# A nanobody against a YcfA-like protein

Target, a YcfA-like protein from Planctomycetia: MRDLRKILSRFDCWEDPSRGKGSHTVFFREIDGSVFSYPVPTSSHDVCSVYVTGIRKRFNLAPRDGVTDQQFYDD

Starting nanobody: QVQLVESGGGLVQAGGSLRLSCAASGSISSLQVMGWYRQAPGKERELVAAIVLRRGSAYYADSVKGRFTISRDNAKNTVYLQMNSLKPEDTAVYYCAAWDKRLLEFYWGQGTQVTVSS

Co-folded model of the target and the binder:
């Protein structure tokens, strides 16, 4: 989860600060004048790849959107 | 480092209107988003509306769409929440929040009570 937050902060994303101890948090991104949201489980270890793929698609950060894995992960 | 000061809360009859204000001061150059959350007694704090400060793009919870409007005045570092067609279910403490993209942290105001009587 901490790595995903750091990655998304580079793409002008933010997180719902009211998440508390709930099972999910919510990320947001503004795209072309609209604000989009995506929920992610709050588990403390690795975020399952299905959620990373889903958030990349939802936020226009997928390879098809011109954001390579190297650009996304900043490896 | 960032202070958020809310104003405009109060008591209003159902169907009425209120306008909340939130002024930001301090080290505000890296604030990206400001918005409003609310918390009714015994409930979790929930997002009501948010605005991206640079572009003015807004987000609304489904429960307030069409009734509430968030806006900004960048010259005053202030955001507003215009609340129309108020319902008793809108009764809550309303909190201003700001997202700092450099620190990756939210700042919170102290809250302002909004009470909608039937």

The site centres on a target loop running from Asp12 to Pro17, flanked by a helix carrying Ser9 and strands carrying Glu30 and Val35. All structures and mutation effects here come from computer predictions, not measurements. Nanobody residues are numbered sequentially, and each variant is compared with the baseline, the best design so far.

## Around the target's Glu30, Trp14 and Pro17

What happens when the binder's serine 57 goes to arginine and lysine 101 to histidine? Ser57, in CDR2, hydrogen-bonds to the target's Glu30 and Gly33 backbone, while Lys101, in CDR3, grazes its Asp12.

Prediction: The pair is predicted to be harmful, and no reliable pose emerges. Arginine may be too long for serine's close-range bonds, but either mutation could be responsible.

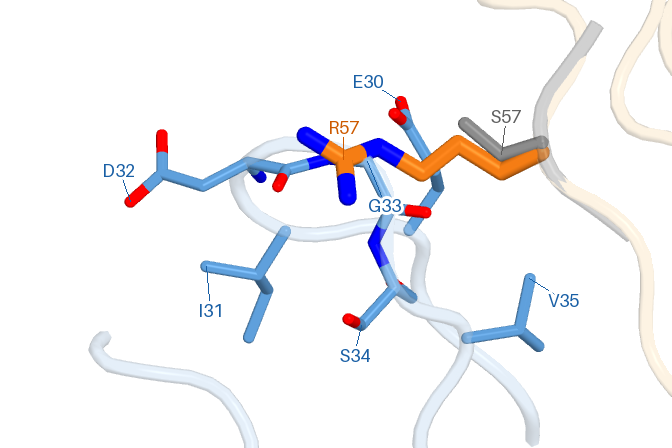
Serine 57 to arginine, overlaid on the baseline pose near the target's Glu30 and Gly33, with the old side chain gray, the new one orange and target residues blue. The close-ups each come from a single predicted structure, whose polar contacts are dashed; a bond that most other predictions lack is treated as absent in the text.

Val33, in CDR1, rests against the target's Trp14. How does valine 33 to aspartate fare?

Prediction: This is a poorer predicted binder, with an uncertain pose. A charged carboxylate is probably a poor partner for the largely nonpolar tryptophan ring.

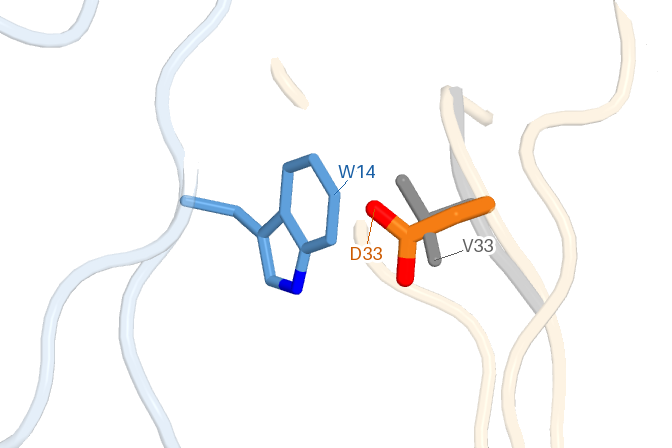
Valine 33 to aspartate, overlaid on the baseline pose beside the target's Trp14.

What about valine 33 to threonine with phenylalanine 106 to glutamine? Besides Val33 on the target's Trp14, this involves CDR3's Phe106, which lies against the target's Pro17.

Prediction: The combination is predicted to be damaging and cannot be placed reliably. Threonine keeps valine's shape, but both mutations add polarity to nonpolar contacts.

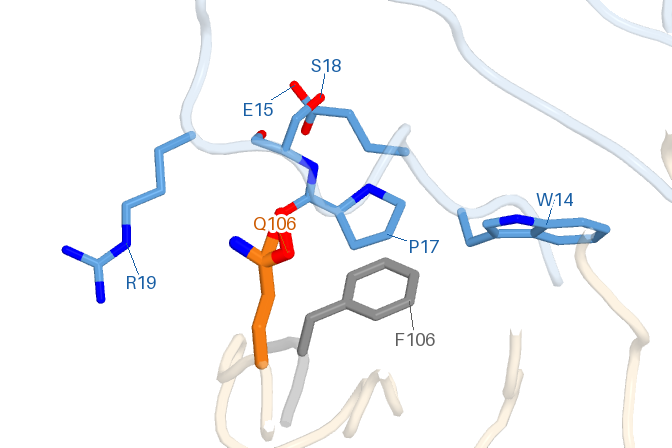
Phenylalanine 106 to glutamine, near the target's Trp14, Glu15 and Pro17.

With the same two contacts at stake, what do valine 33 to phenylalanine and phenylalanine 106 to serine do?

Prediction: Predicted binding declines, again without a dependable pose. A ring might crowd position 33, while serine offers the target's Pro17 little surface; the effects cannot be separated.

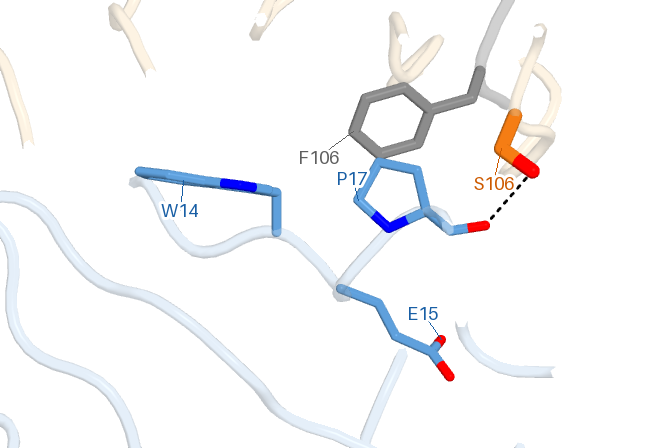
Phenylalanine 106 to serine, near the target's Trp14, Glu15 and Pro17.

And phenylalanine 106 to lysine alone, replacing the ring that meets the target's Pro17?

Prediction: Lysine is predicted to be harmful and leaves the pose unresolved. Despite the target's acidic Glu15 and Asp16 nearby, a flexible positive chain seems no substitute for a flat ring against proline.

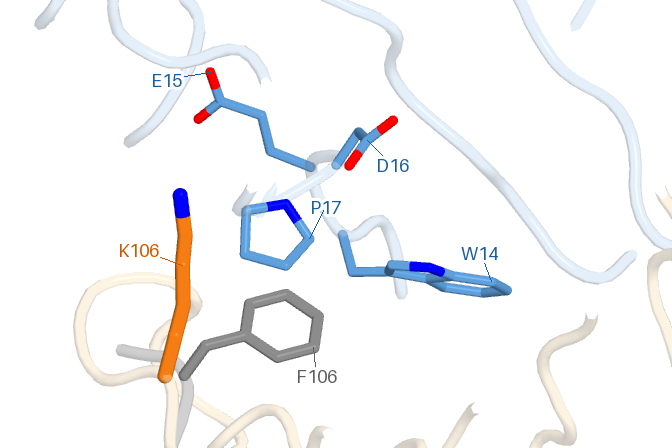
Phenylalanine 106 to lysine, with the target's Trp14 through Pro17.

## CDR2 and the target's strands

The binder's Ser57 bonds to the target's Glu30 and Gly33, and its Tyr59 leans on the target's Phe28 and Val35. What follows from serine 57 to threonine with tyrosine 59 to aspartate?

Prediction: The pair is predicted to be advantageous and becomes the baseline. Thr57 keeps the Glu30 bond and, though no longer bonded to Gly33, touches both it and Ser34. Asp59 retains only Val35, and both it and framework Leu47 lose Phe28. Threonine's extra methyl may improve the fit, but neither mutation can be credited alone.

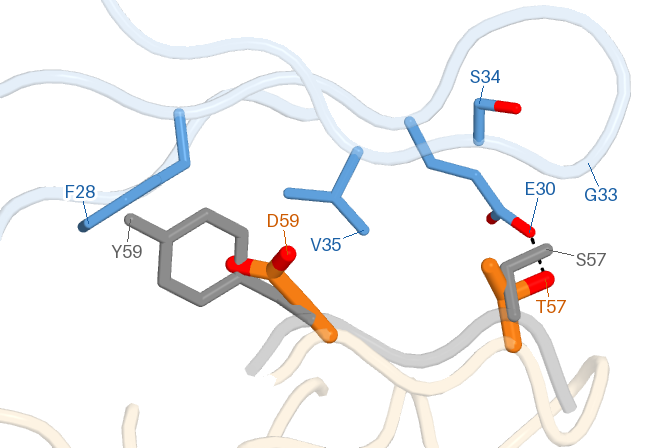
Serine 57 to threonine and tyrosine 59 to aspartate, with the target's Phe28, Glu30 and Gly33 through Val35.

How about valine 52 to glycine with arginine 55 to serine? The binder's Val52 touches the target's Trp14 and Glu30, and its Arg55 forms a salt bridge with that glutamate.

Prediction: This is a much poorer predicted binder, with no trustworthy pose. Removing nonpolar bulk and a charge pair together probably leaves CDR2 with too little grip.

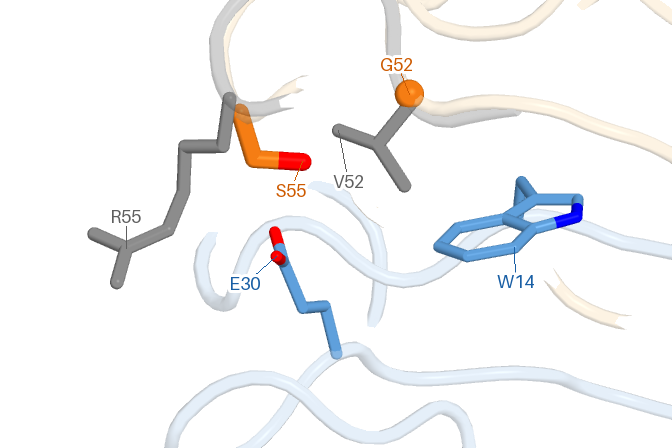
Valine 52 to glycine and arginine 55 to serine, overlaid on the baseline pose by the target's Trp14 and Glu30.

## The central loop and its flanks

In this baseline, the binder's Phe106 lies along the target's Glu15, Asp16 and Pro17. What does phenylalanine 106 to histidine do?

Prediction: Histidine is predicted to be helpful and is carried forward. It touches only Pro17, so the contacts do not explain the gain. A ring with some polarity may suit this acidic loop.

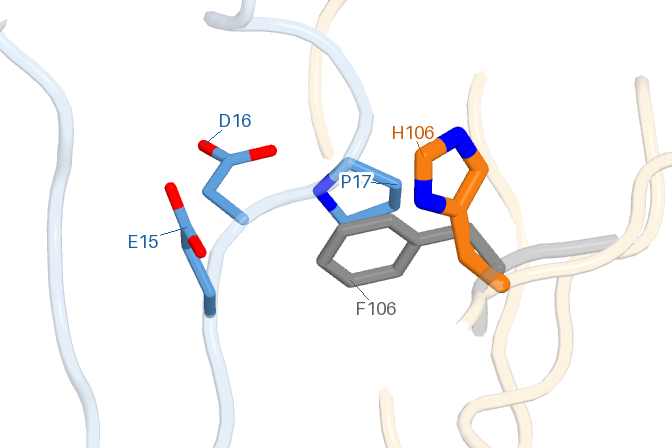
Phenylalanine 106 to histidine, beside the target's Glu15, Asp16 and Pro17.

The binder's Asp59 touches the target's Val35, and its Lys101 now forms a salt bridge with the target's Asp12. How do aspartate 59 to leucine and lysine 101 to arginine compare?

Prediction: Together they are predicted to be damaging. Leu59 reaches the target's Phe28 as well as Val35, and the binder's Leu104 picks up the target's Lys6. Arg101, however, loses the salt bridge and only brushes the target's Ser9, which may outweigh the added packing.

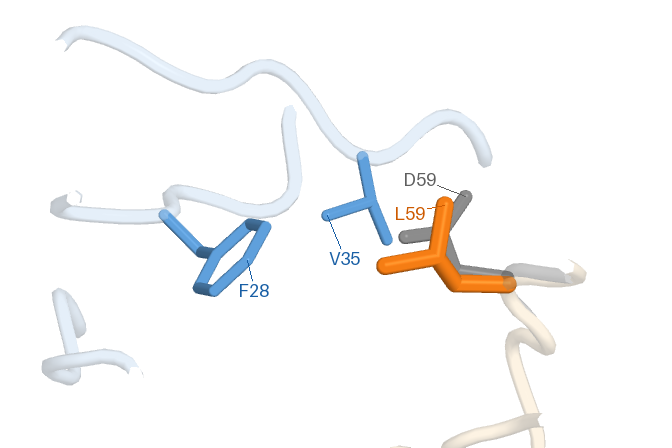
Aspartate 59 to leucine, with the target's Phe28 and Val35.

CDR3's Trp99 sits against the target's Trp14 and Glu15. What is the effect of tryptophan 99 to lysine?

Prediction: It is predicted to be severely harmful, and the pose becomes unreliable. Lysine could in principle pair with Glu15, but the broad aromatic surface against Trp14 appears to matter more.

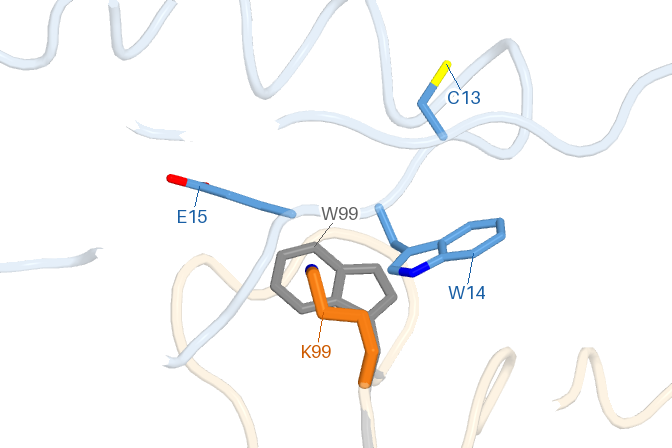
Tryptophan 99 to lysine, overlaid on the baseline pose near the target's Cys13, Trp14 and Glu15.

What if arginine 55 goes to phenylalanine and aspartate 59 to tyrosine? The binder's Arg55 pairs with the target's Glu30, and its Asp59 meets the target's Val35.

Prediction: Predicted binding falls sharply, with no settled pose. Tyr59 was accommodated in the starting design, so suspicion falls on the lost salt bridge, though this pair cannot prove it.

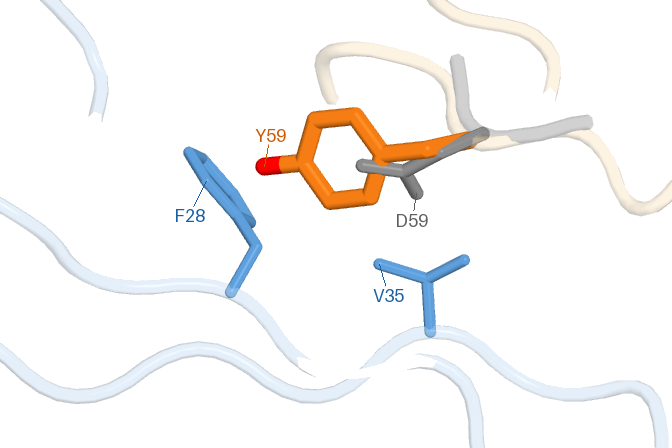
Aspartate 59 to tyrosine, near the target's Phe28 and Val35.

Back at the binder's Val33, still against the target's Trp14, what does valine 33 to alanine do?

Prediction: Alanine is predicted to be very damaging and yields no dependable pose. It is nonpolar but two carbons smaller, suggesting that size matters here as well as polarity.

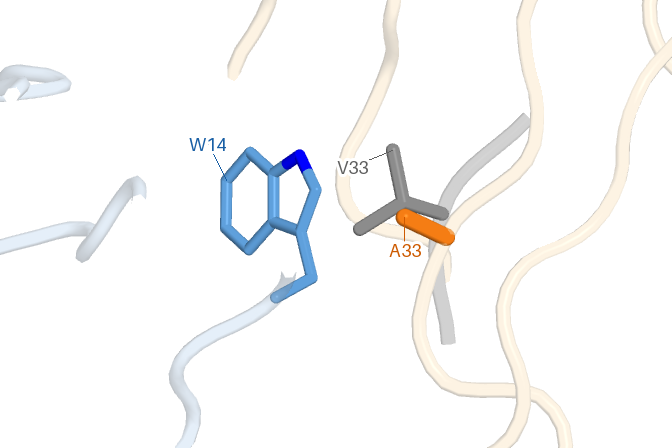
Valine 33 to alanine, beside the target's Trp14.

How does valine 33 to proline fare with threonine 57 to serine? Val33 meets the target's Trp14, while Thr57 bonds to its Glu30 and touches its Gly33 and Ser34.

Prediction: The result is a far poorer predicted binder whose placement is uncertain. Serine made the Glu30 bond in the starting design, so proline, which constrains the backbone, is the likelier cause.

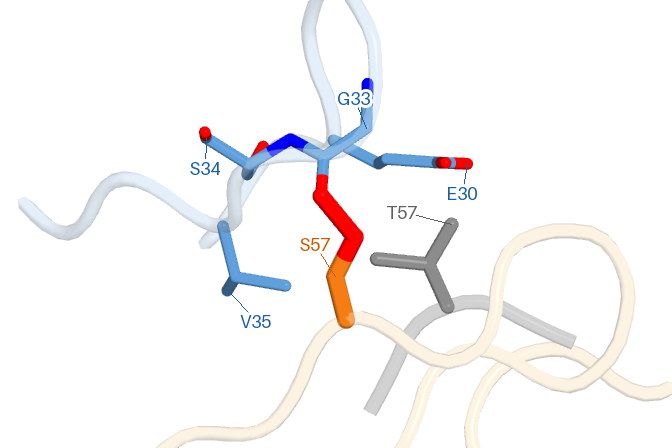
Threonine 57 to serine, with the target's Glu30 and Gly33 through Val35.

## CDR3 between the target's loop and helix

The binder's Glu105 has no consistent target partner, and its His106 touches the target's Pro17. What comes of glutamate 105 to aspartate with histidine 106 to tyrosine?

Prediction: The pair is predicted to be strongly advantageous and becomes the baseline. Tyr106 lies against the target's Glu15 and Pro17 and hydrogen-bonds to the Glu15 backbone. The binder's Leu104 gains the target's Arg5 and Lys6, bonding to Arg5 through its own backbone, while framework Tyr37 lets go of the target's Asp16 and Ser18. Tyrosine's ring and hydroxyl offer a plausible explanation, but Asp105, still without a steady contact, could help by shaping CDR3.

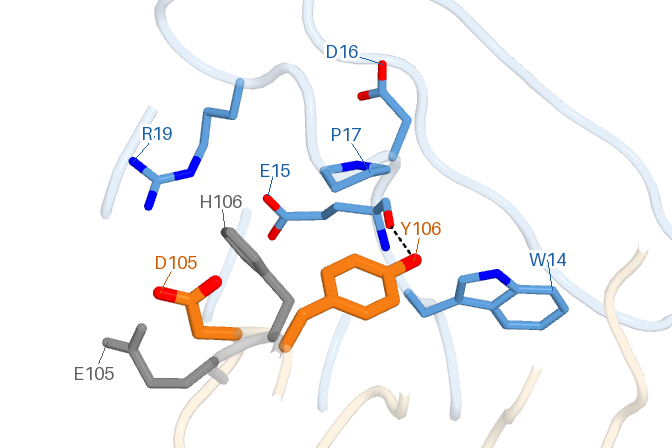
Histidine 106 to tyrosine and glutamate 105 to aspartate, near the target's Trp14 through Pro17 and Arg19.

What about glutamine 32 to tyrosine with tyrosine 106 to serine? CDR1's Gln32 now only skims the target's Asp12 and Cys13, while Tyr106 holds its Glu15 and Pro17.

Prediction: The combination is predicted to be harmful. Tyr32 bonds to the target's Asp12 and touches its Trp14, and the binder's Tyr37 and Arg55 pick up the target's Asp16 and Asp12, respectively. Yet Ser106 keeps only Pro17, and Leu104 loses its bond to Arg5. The gains apparently cannot offset these CDR3 losses.

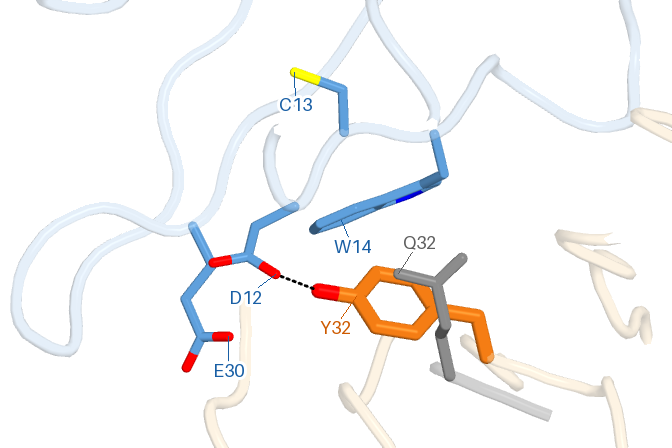
Glutamine 32 to tyrosine, with the target's Asp12, Cys13, Trp14 and Glu30.

The binder's Trp99 covers the target's Trp14 and Glu15, and its Leu104 lies along the target's Arg5, Lys6 and Ser9. How do tryptophan 99 to threonine and leucine 104 to valine fare?

Prediction: They are predicted to be highly damaging, and no clear pose remains. Both side chains shrink, probably loosening CDR3 from the loop, the helix or both.

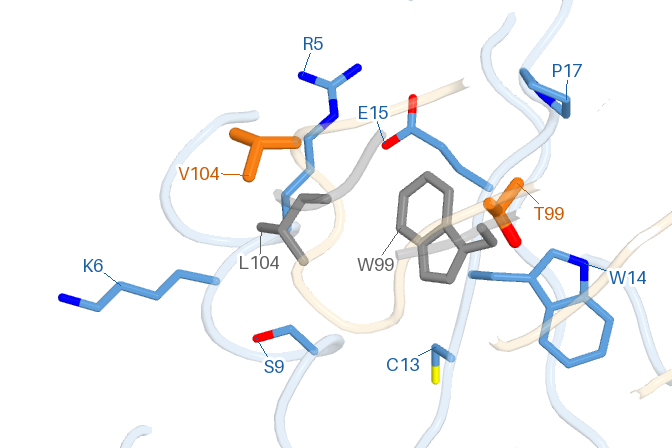
Tryptophan 99 to threonine and leucine 104 to valine, with the target's Arg5, Lys6, Ser9, Trp14 and Glu15.

What happens with aspartate 105 to glutamine and tyrosine 106 to arginine? Asp105 has no steady partner, whereas Tyr106 engages the target's Glu15 and Pro17.

Prediction: This is a much poorer predicted binder, without a credible pose. As with lysine, positive charge at 106 seems not to replace a ring, although Gln105 may share the blame.

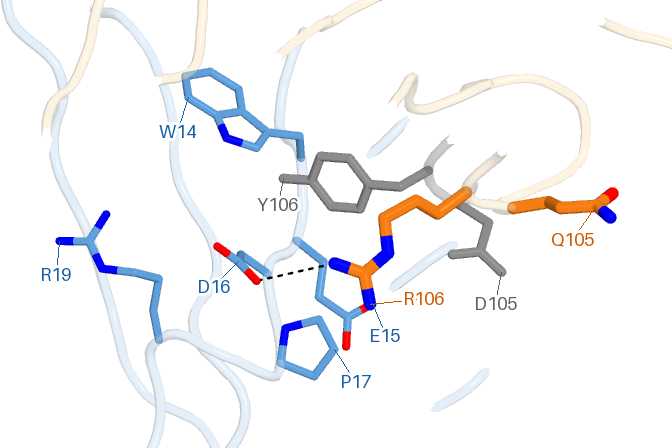
Tyrosine 106 to arginine and aspartate 105 to glutamine, near the target's Trp14 through Pro17 and Arg19.

And tryptophan 99 to methionine with tyrosine 106 to aspartate? These two binder rings together cover the target's Trp14, Glu15 and Pro17.

Prediction: The predicted harm is large, and the pose is again uncertain. Both rings disappear, and aspartate may also be repelled by the target's Glu15 and Asp16.

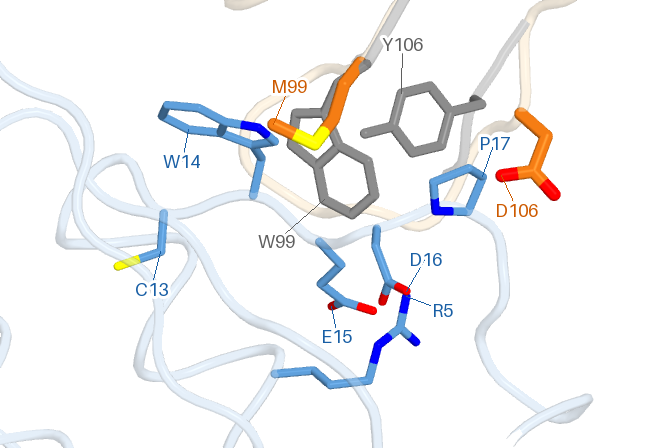
Tryptophan 99 to methionine and tyrosine 106 to aspartate, overlaid on the baseline pose near the target's Arg5 and Cys13 through Pro17.

## What the target asks of a binder

The best design carries Thr57, Asp59, Asp105 and Tyr106. It is a far better predicted binder than the start, with a confidently modelled interface.

Its sequence: QVQLVESGGGLVQAGGSLRLSCAASGSISSLQVMGWYRQAPGKERELVAAIVLRRGTADYADSVKGRFTISRDNAKNTVYLQMNSLKPEDTAVYYCAAWDKRLLDYYWGQGTQVTVSS

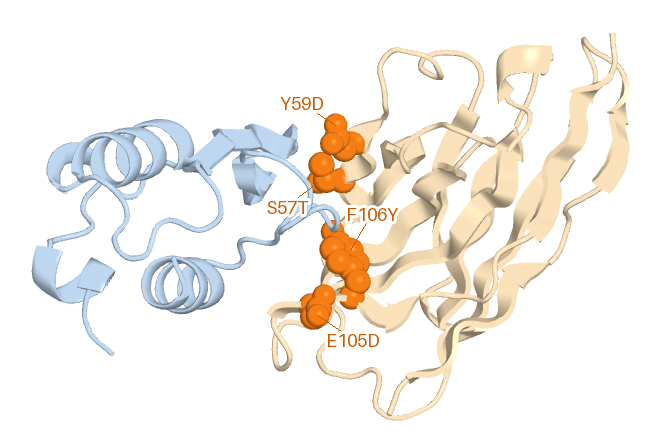
The final complex, with the target pale blue, the binder pale orange and side chains that differ from the start as orange spheres.

The predictions favor nonpolar cover for the target's Trp14: valine at binder position 33, tryptophan at 99 and, less directly tested, valine at 52. Against the target's Pro17, which framework Tyr37 and Trp108 also touch, they favor a ring with a polar group at 106, with tyrosine alongside Asp105 doing best.

At the edges, the favored design uses Thr57's small hydroxyl-bearing side chain for the target's Glu30, Asp59 beside its Val35, and Leu104 along its helix. Arg55 and Lys101 seem worth keeping, though neither was changed alone or makes a steady contact in the final model.

The predictions argue against shrinking or charging positions 33 and 99, and against a non-aromatic residue at 106. They also caution against trading established polar bonds for extra contacts elsewhere.